Nanobody substitutions at the surface of a ferredoxin subunit

The target is a non-heme iron oxygenase ferredoxin subunit from Burkholderiaceae: MTEQRRQVATLDQVEEGETLRVELGDNALCLYRIQGEVYATDDLCTHGQASLADGLIIDGALIECPLHEGAFDIRTGAPARAPCKLALKRYAVHVEDDAVFVEL

The starting nanobody is: EVQLVESGGGLVQPGGSLTLSCAASGFTFSIAILAWYRQAPGKKRELVAGVSISGGTKYMDSVKGRFTISRDNAKNSVYLQMNSLRAEDTAVYYCAAKLRFKFGKRYWGQGTLVTVSS

Co-folded model of the target and the binder:
Amino acid sequence: MTEQRRQVATLDQVEEGETLRVELGDNALCLYRIQGEVYATDDLCTHGQASLADGLIIDGALIECPLHEGAFDIRTGAPARAPCKLALKRYAVHVEDDAVFVEL
Amino acid sequence: EVQLVESGGGLVQPGGSLTLSCAASGFTFSIAILAWYRQAPGKKRELVAGVSISGGTKYMDSVKGRFTISRDNAKNSVYLQMNSLRAEDTAVYYCAAKLRFKFGKRYWGQGTLVTVSS
Repeated sequence: MTEQRRQVATLDQVEEGETLRVELGDNALCLYRIQGEVYATDDLCTHGQASLADGLIIDGALIECPLHEGAFDIRTGAPARAPCKLALKRYAVHVEDDAVFVEL
Repeated sequence: EVQLVESGGGLVQPGGSLTLSCAASGFTFSIAILAWYRQAPGKKRELVAGVSISGGTKYMDSVKGRFTISRDNAKNSVYLQMNSLRAEDTAVYYCAAKLRFKFGKRYWGQGTLVTVSS
């Protein structure tokens, strides 16, 4: 059986309060570390052509788009501030020892 | 290559003011996100204030109304005006930048110490 999850990083590559862009073929993910937990979404902002990894994590759990100050809830992917209106795709994350896996 | 150089830290009494400055080089300043972080002894580094490419600002709750971040793209500089300083603002303050197409990498200055004490 082919496993559908893939190691995308090590835990030390995703520091607390930081983002990490990971390229997977023709697709890119943004990883986040919030209070020790790792989250993953698509890296492309749904409003514009911006990498969310280039933005700031604000208010403890929002990712701000670097171009237009829209924001998304990192834990749910939901748009949290205009002009962002469409949710980000979220990916389930599994951390085993120091390895970070994402279900694709 | 990328350089961020902070200045303006020092010893100040409670209720006093300081202006921190950060001079940047080695990247296109006008399309970078700039921020100030601080780290107190035994604490994690925390975001104090940020300024977006379009000039929008954000602040941690404990500094709202007291601190003002600003950027001057002509001088490749970002500033933090700190007013009504309190003992709990004592920390090393770091200038930071996030650049497009750098995979989330944040660039840091060396830090400038702010001590608020009588």

The site combines the target's acidic E18, D54, E64 and E69 with a nonpolar patch around L56 and P66. The binder's CDR1 rests on that patch, CDR2 faces E64 and E69, and CDR3 reaches E18, T19, R21 and D54. Numbering is sequential along each chain, not by an antibody scheme. However believable they look, all structures and outcomes here are computed rather than measured.

1. Problem: R106 in CDR3 forms a salt bridge with target E18. What does R106K do? Solution: The mutant ranks far higher and becomes the baseline. Lysine keeps the bridge, and binder F103 gains contact with target E23. The smaller charged group may let the loop settle more comfortably.

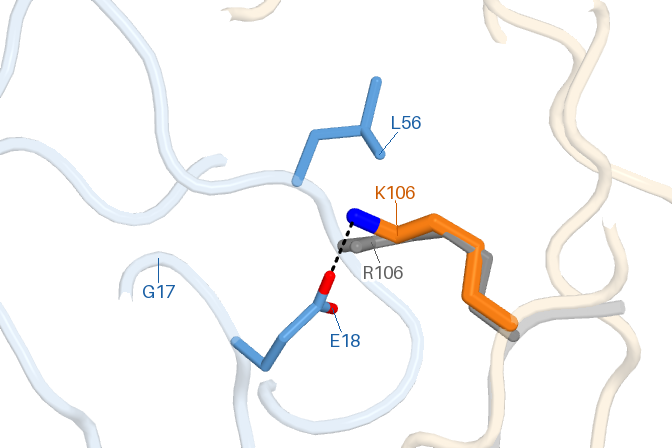
R106K near target G17, E18 and L56, with the old side chain gray, the new one orange and target residues blue. Each close-up shows one of several predicted models, with close polar atoms joined by dashes; a bond that most other predictions lack is treated as absent in the text.

2. Problem: F103 in CDR3 lies against target R21 and E23, its backbone hydrogen-bonded to that of R21. How does F103D fare? Solution: It is predicted to bind far worse, and no reliable pose emerges. Aspartate could pair with R21, but probably misses the ring's packing and is repelled by E23.

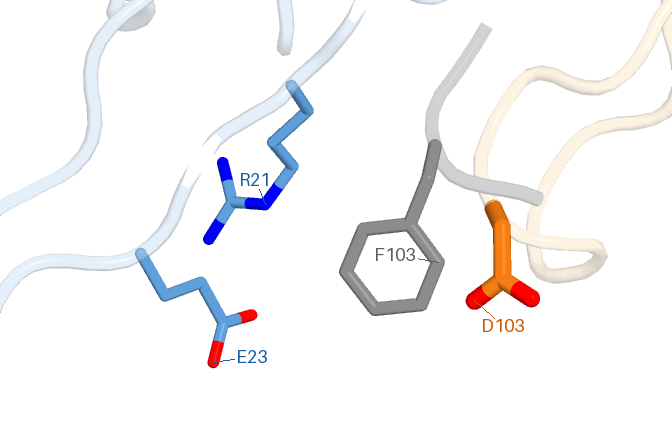
F103D laid onto the baseline pose, with target R21 and E23.

3. Problem: G56 in CDR2 only grazes target E69. What happens with G56Y? Solution: The substitution is predicted to be harmless but no help, so glycine stays. The binder shifts, and tyrosine meets target I58, D59 and R81, hydrogen-bonding to the last. Losses elsewhere, including binder I33 against target P66, may cancel the gain.

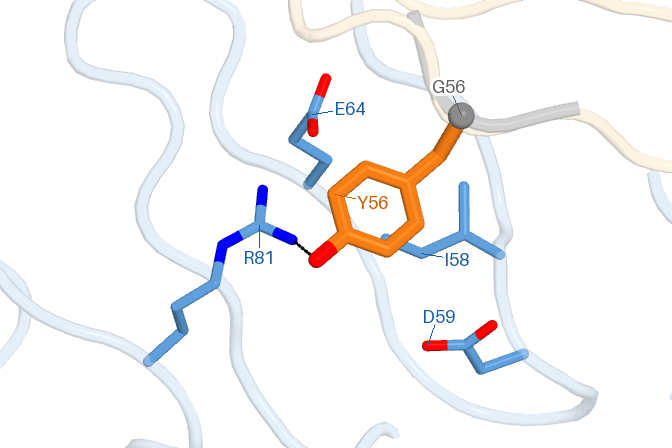
G56Y with target I58, D59, E64 and R81, the old binder laid onto the new pose.

4. Problem: R100 in CDR3 makes only a glancing contact with target D54. Does R100A matter? Solution: It is predicted to destabilize the complex greatly. The mutant cannot be placed reliably, and arginine's sparse contacts do not explain the loss.

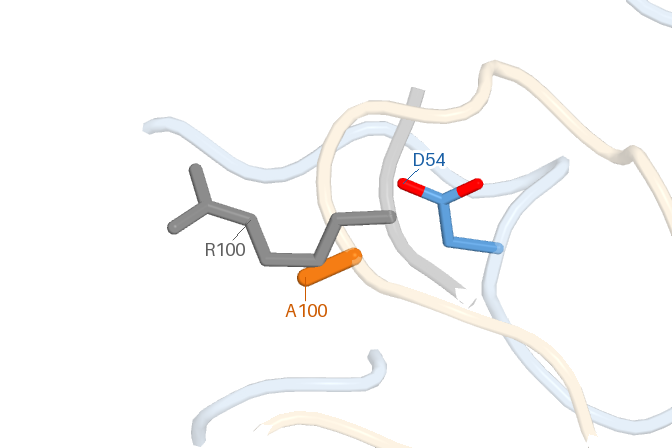
R100A beside target D54.

5. Problem: K98 in CDR3 hydrogen-bonds to target T19 and the backbone of A53 and G55, while resting on D54, G55 and L56. What follows from K98H? Solution: The mutant ranks lower. Histidine retains only the L56 contact, and binder K106 loses its salt bridge. A short, mostly neutral ring probably cannot reach and satisfy lysine's partners.

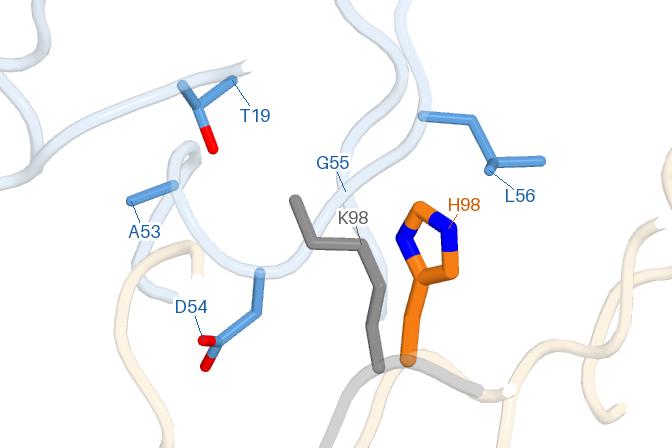
K98H among target T19, A53, D54, G55 and L56.

6. Problem: R100 still sits at the edge of target D54. How does R100V compare? Solution: It ranks about level with the baseline and is not kept. Valine rests on target P66 and L67, perhaps offsetting binder F103's lost backbone bond to target R21 and contact with E23.

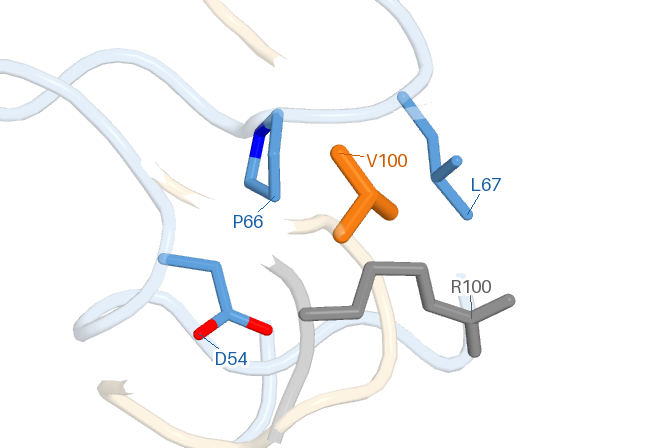
R100V with target D54, P66 and L67.

7. Problem: G104 in CDR3 skims target T19, A53 and D54. What is the effect of G104L? Solution: A far weaker binder is expected, with no dependable pose. The loop may need glycine's flexibility, or lie too close to the target to admit a side chain comfortably.

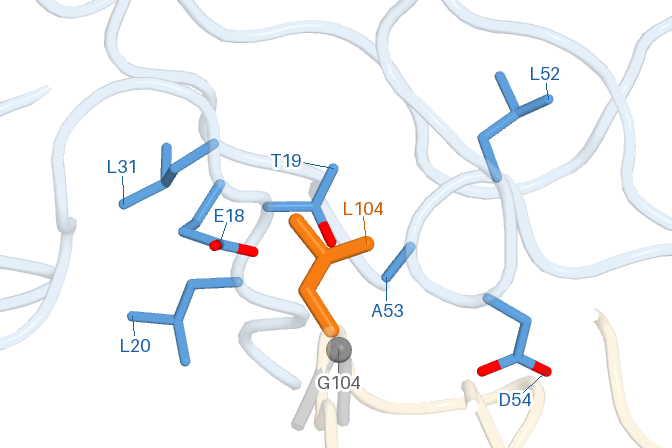
G104L laid onto the baseline pose, with target E18, T19, L20, L31, L52, A53 and D54.

8. Problem: I33 in CDR1 sits against target L56 and P66. What does I33V change? Solution: This mutant is predicted to bind better and becomes the baseline. Valine keeps both contacts, while binder I53 and S54 gain hydrogen bonds to the target backbone at P66 and L67, respectively. Trimming the side chain plausibly lets CDR2 approach more closely.

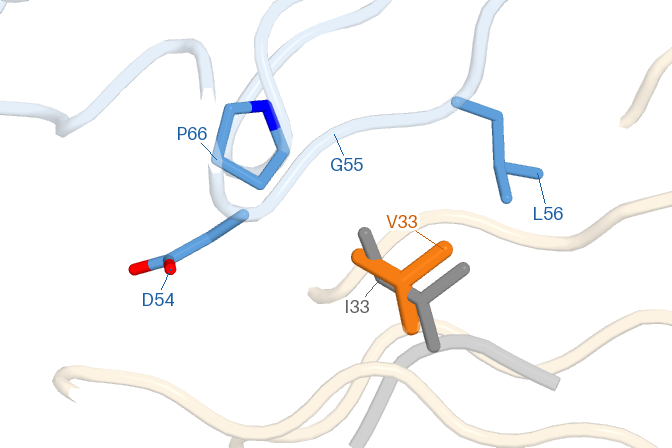
I33V with target D54, G55, L56 and P66.

9. Problem: K106 pairs with target E18. With V33 in place, how does K106R fare? Solution: It ranks lower, so lysine stays. Arginine keeps the bridge and bonds to the backbone of target G17, but binder F103 loses its backbone bond to target R21 and its E23 contact. Arginine again seems to suit the surrounding loop less well.

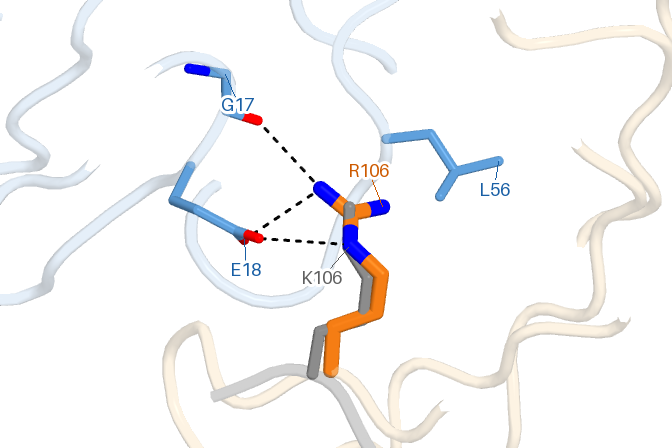
K106R near target G17, E18 and L56.

10. Problem: K102 in CDR3 scarcely reaches target D54. Does K102R make a difference? Solution: The ranking hardly moves, and the baseline stands. Arginine is equally peripheral, which probably explains why either residue serves.

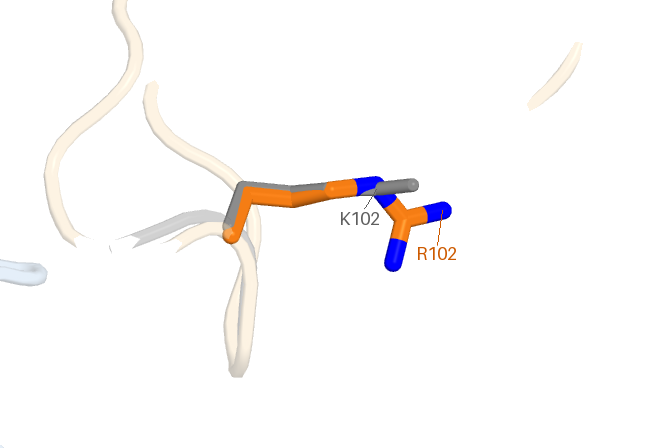
K102R, with no target residue near enough to be drawn.

11. Problem: G104 lightly brushes target E18, T19, A53 and D54. What about G104A? Solution: It is predicted to be very harmful, and the pose is uncertain. Since even a methyl group is costly, tight space or a backbone shape peculiar to glycine seems likely.

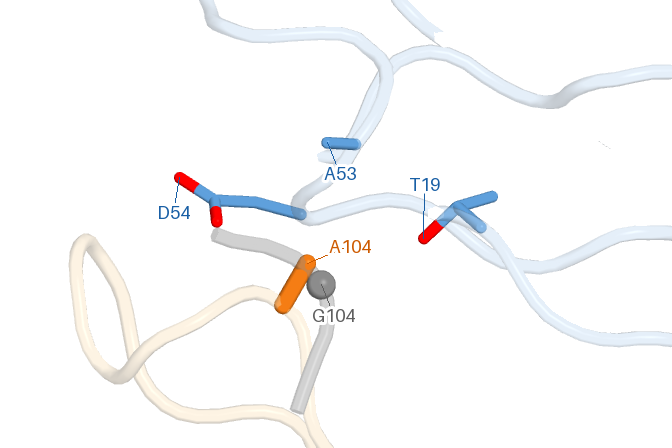
G104A with target T19, A53 and D54.

12. Problem: R100 now grazes target Q49 and D54. What does R100Y bring? Solution: The mutant ranks far lower. Tyrosine bonds to the Q49 backbone, while binder F103 loses the same contacts as in R100V. The contacts do not clearly explain why valine is tolerated when alanine and tyrosine are not.

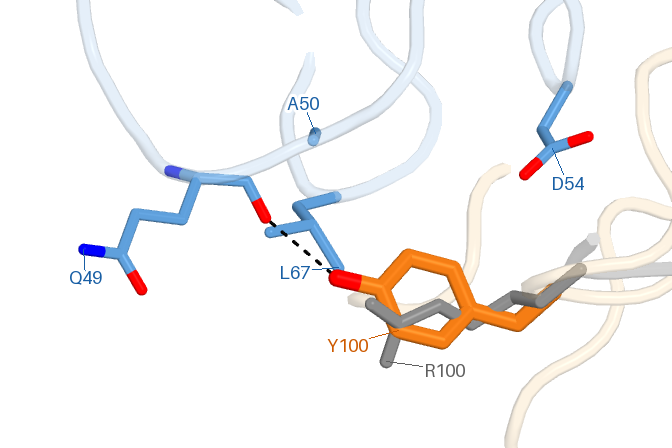
R100Y with target Q49, A50, D54 and L67.

13. Problem: K98 donates hydrogen bonds to target T19, A53 and G55, next to D54. How does the complex respond to K98E? Solution: Severe destabilization is predicted, with no trustworthy pose. Glutamate cannot donate those bonds, and its charge is probably repelled by D54 and the backbone oxygens.

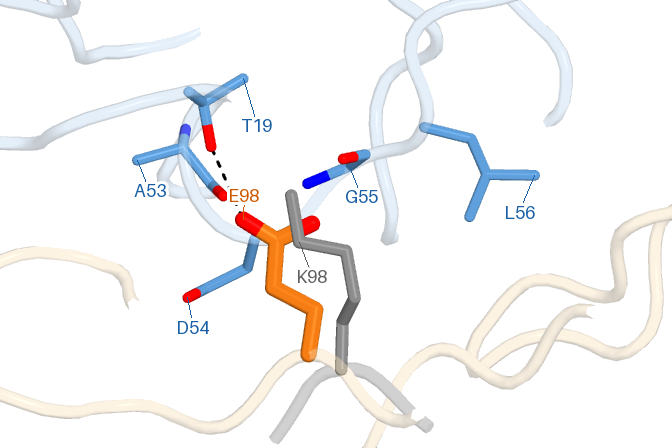
K98E among target T19, A53, D54, G55 and L56.

14. Problem: S54 in CDR2 hydrogen-bonds to the backbone of target L67. What comes of S54Q? Solution: It is predicted to bind about as well and is not retained. Glutamine leans on L67 and bonds to it backbone to backbone, perhaps balancing the loss of binder K58's salt bridge to target E64.

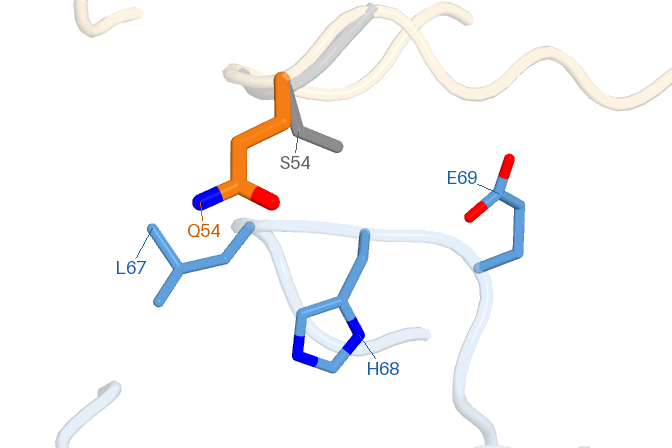
S54Q beside target L67, H68 and E69.

15. Problem: K58 in CDR2 lies on target I58 and forms a salt bridge with E64. Where does K58Q rank? Solution: It ranks higher and becomes the baseline. In a shifted pose, glutamine bonds to the backbone of target G17 and contacts L56 and I57. Binder Y37 gains a hydrogen bond to target E18, while binder V33 leaves target P66. The benefit may come from the whole rearrangement.

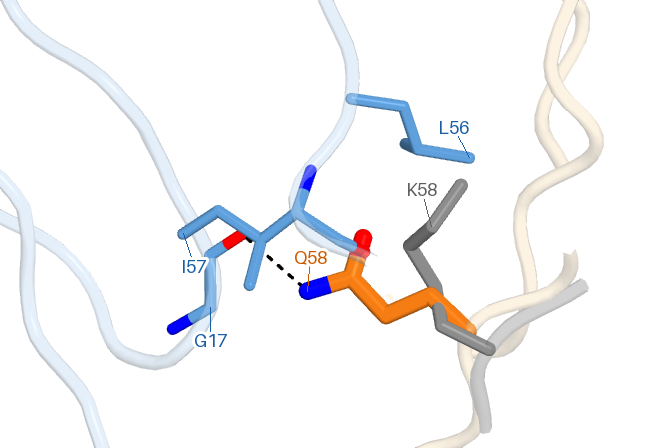
K58Q with target G17, L56 and I57, the old binder laid onto the new pose.

16. Problem: In this pose, the backbone of G104 bonds to target D54. How does G104L fare here? Solution: It is predicted to bind far worse. Leucine keeps that bond and meets target L20, R21 and A53, but binder K98 and K102 lose their bonds to target T19 and D54, respectively. The added bulk probably displaces its neighbours.

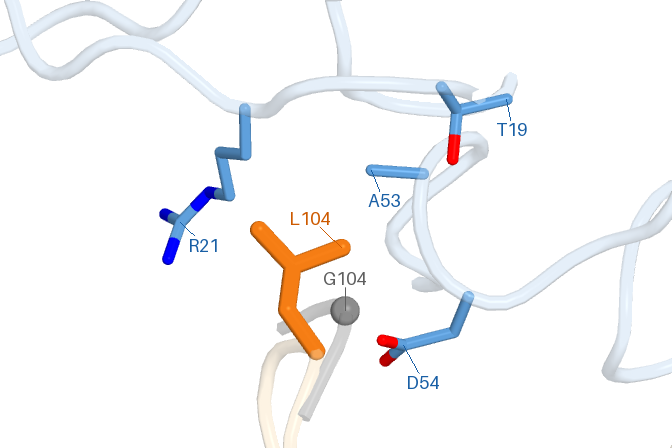
G104L with target T19, R21, A53 and D54.

17. Problem: S52 in CDR2 touches target L56 and hydrogen-bonds to E64. What does S52K do? Solution: The mutant is expected to be a much weaker binder. Lysine forms a salt bridge with E64 but approaches the target's positive R81, and the pose shifts, parting binder Y37 from target E18. Repulsion and displacement likely outweigh the new bridge.

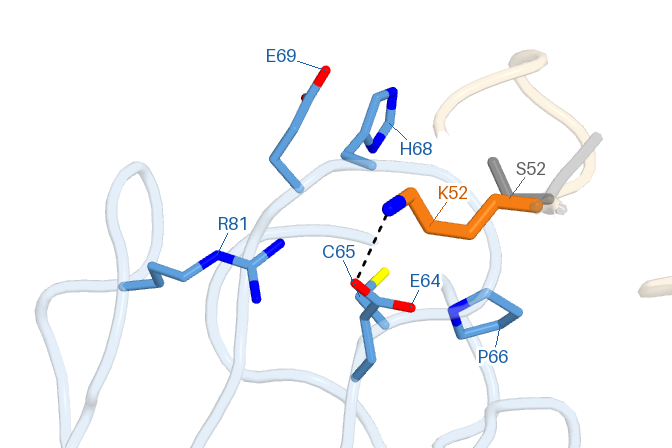
S52K with target E64, C65, P66, H68, E69 and R81, the old binder laid onto the new pose.

18. Problem: G56 now just brushes target L56 and I58. What results from G56A? Solution: The substitution is predicted to be harmful. Alanine reaches target E69, but binder L47 and R100 lose their packing against target G17 and P66, respectively. Since tyrosine is tolerated on an earlier baseline, the cost may depend on the pose more than on size.

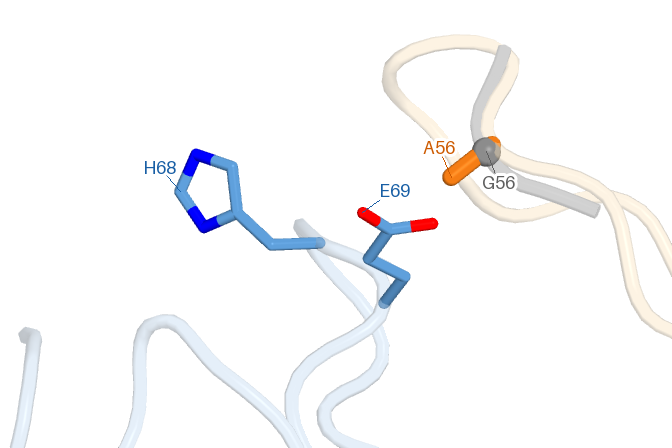
G56A near target H68 and E69.

19. Problem: K98 still bonds to target T19, A53 and G55 and rests on D54. How does K98H compare on this baseline? Solution: It ranks far lower. Histidine makes only faint contact with A53, D54 and G55, suggesting that lysine's reach and charge matter in both poses.

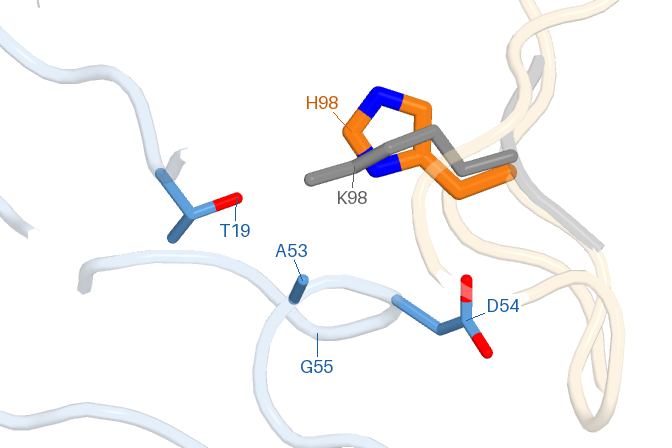
K98H with target T19, A53, D54 and G55.

The best design carries I33V/K58Q/R106K and is predicted to bind far better than the start, with a confidently modelled interface: EVQLVESGGGLVQPGGSLTLSCAASGFTFSIAVLAWYRQAPGKKRELVAGVSISGGTQYMDSVKGRFTISRDNAKNSVYLQMNSLRAEDTAVYYCAAKLRFKFGKKYWGQGTLVTVSS

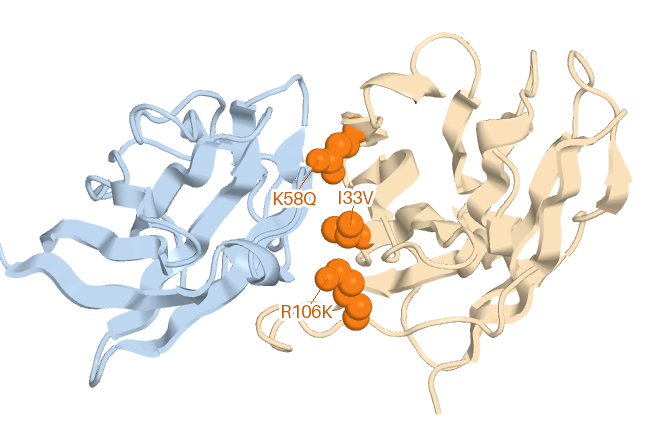
The final complex, with the target pale blue, the binder pale orange and the side chains that differ from the start as orange spheres.

Against this target, the predictions favor a CDR3 fitted closely around target D54, which bonds to the backbone of binder residues 101 to 104. That loop does best with lysine at 98 to reach target T19, A53 and G55, phenylalanine at 103 against target R21, glycine at 104, and lysine at 106 opposite target E18. Position 102 accepts lysine or arginine, and arginine at 100 lies along target P66 and L67, as valine can on an earlier baseline.

Elsewhere, the predictions favor compact or neutral side chains: valine at 33 and glutamine at 58 around target L56, and serines at 52 and 54 bonding to target E64. The framework helps too, with Y37 and K44 engaging target E18 and E15. The changes to avoid are acids at 98 or 103, histidine at 98, a side chain at 104, alanine or tyrosine at 100, and alanine at 56 in the final pose. Although the site is acidic, positive charge is favored only where it fits, and lysine at 52 or 58 ranks below the neutral alternative despite forming a salt bridge.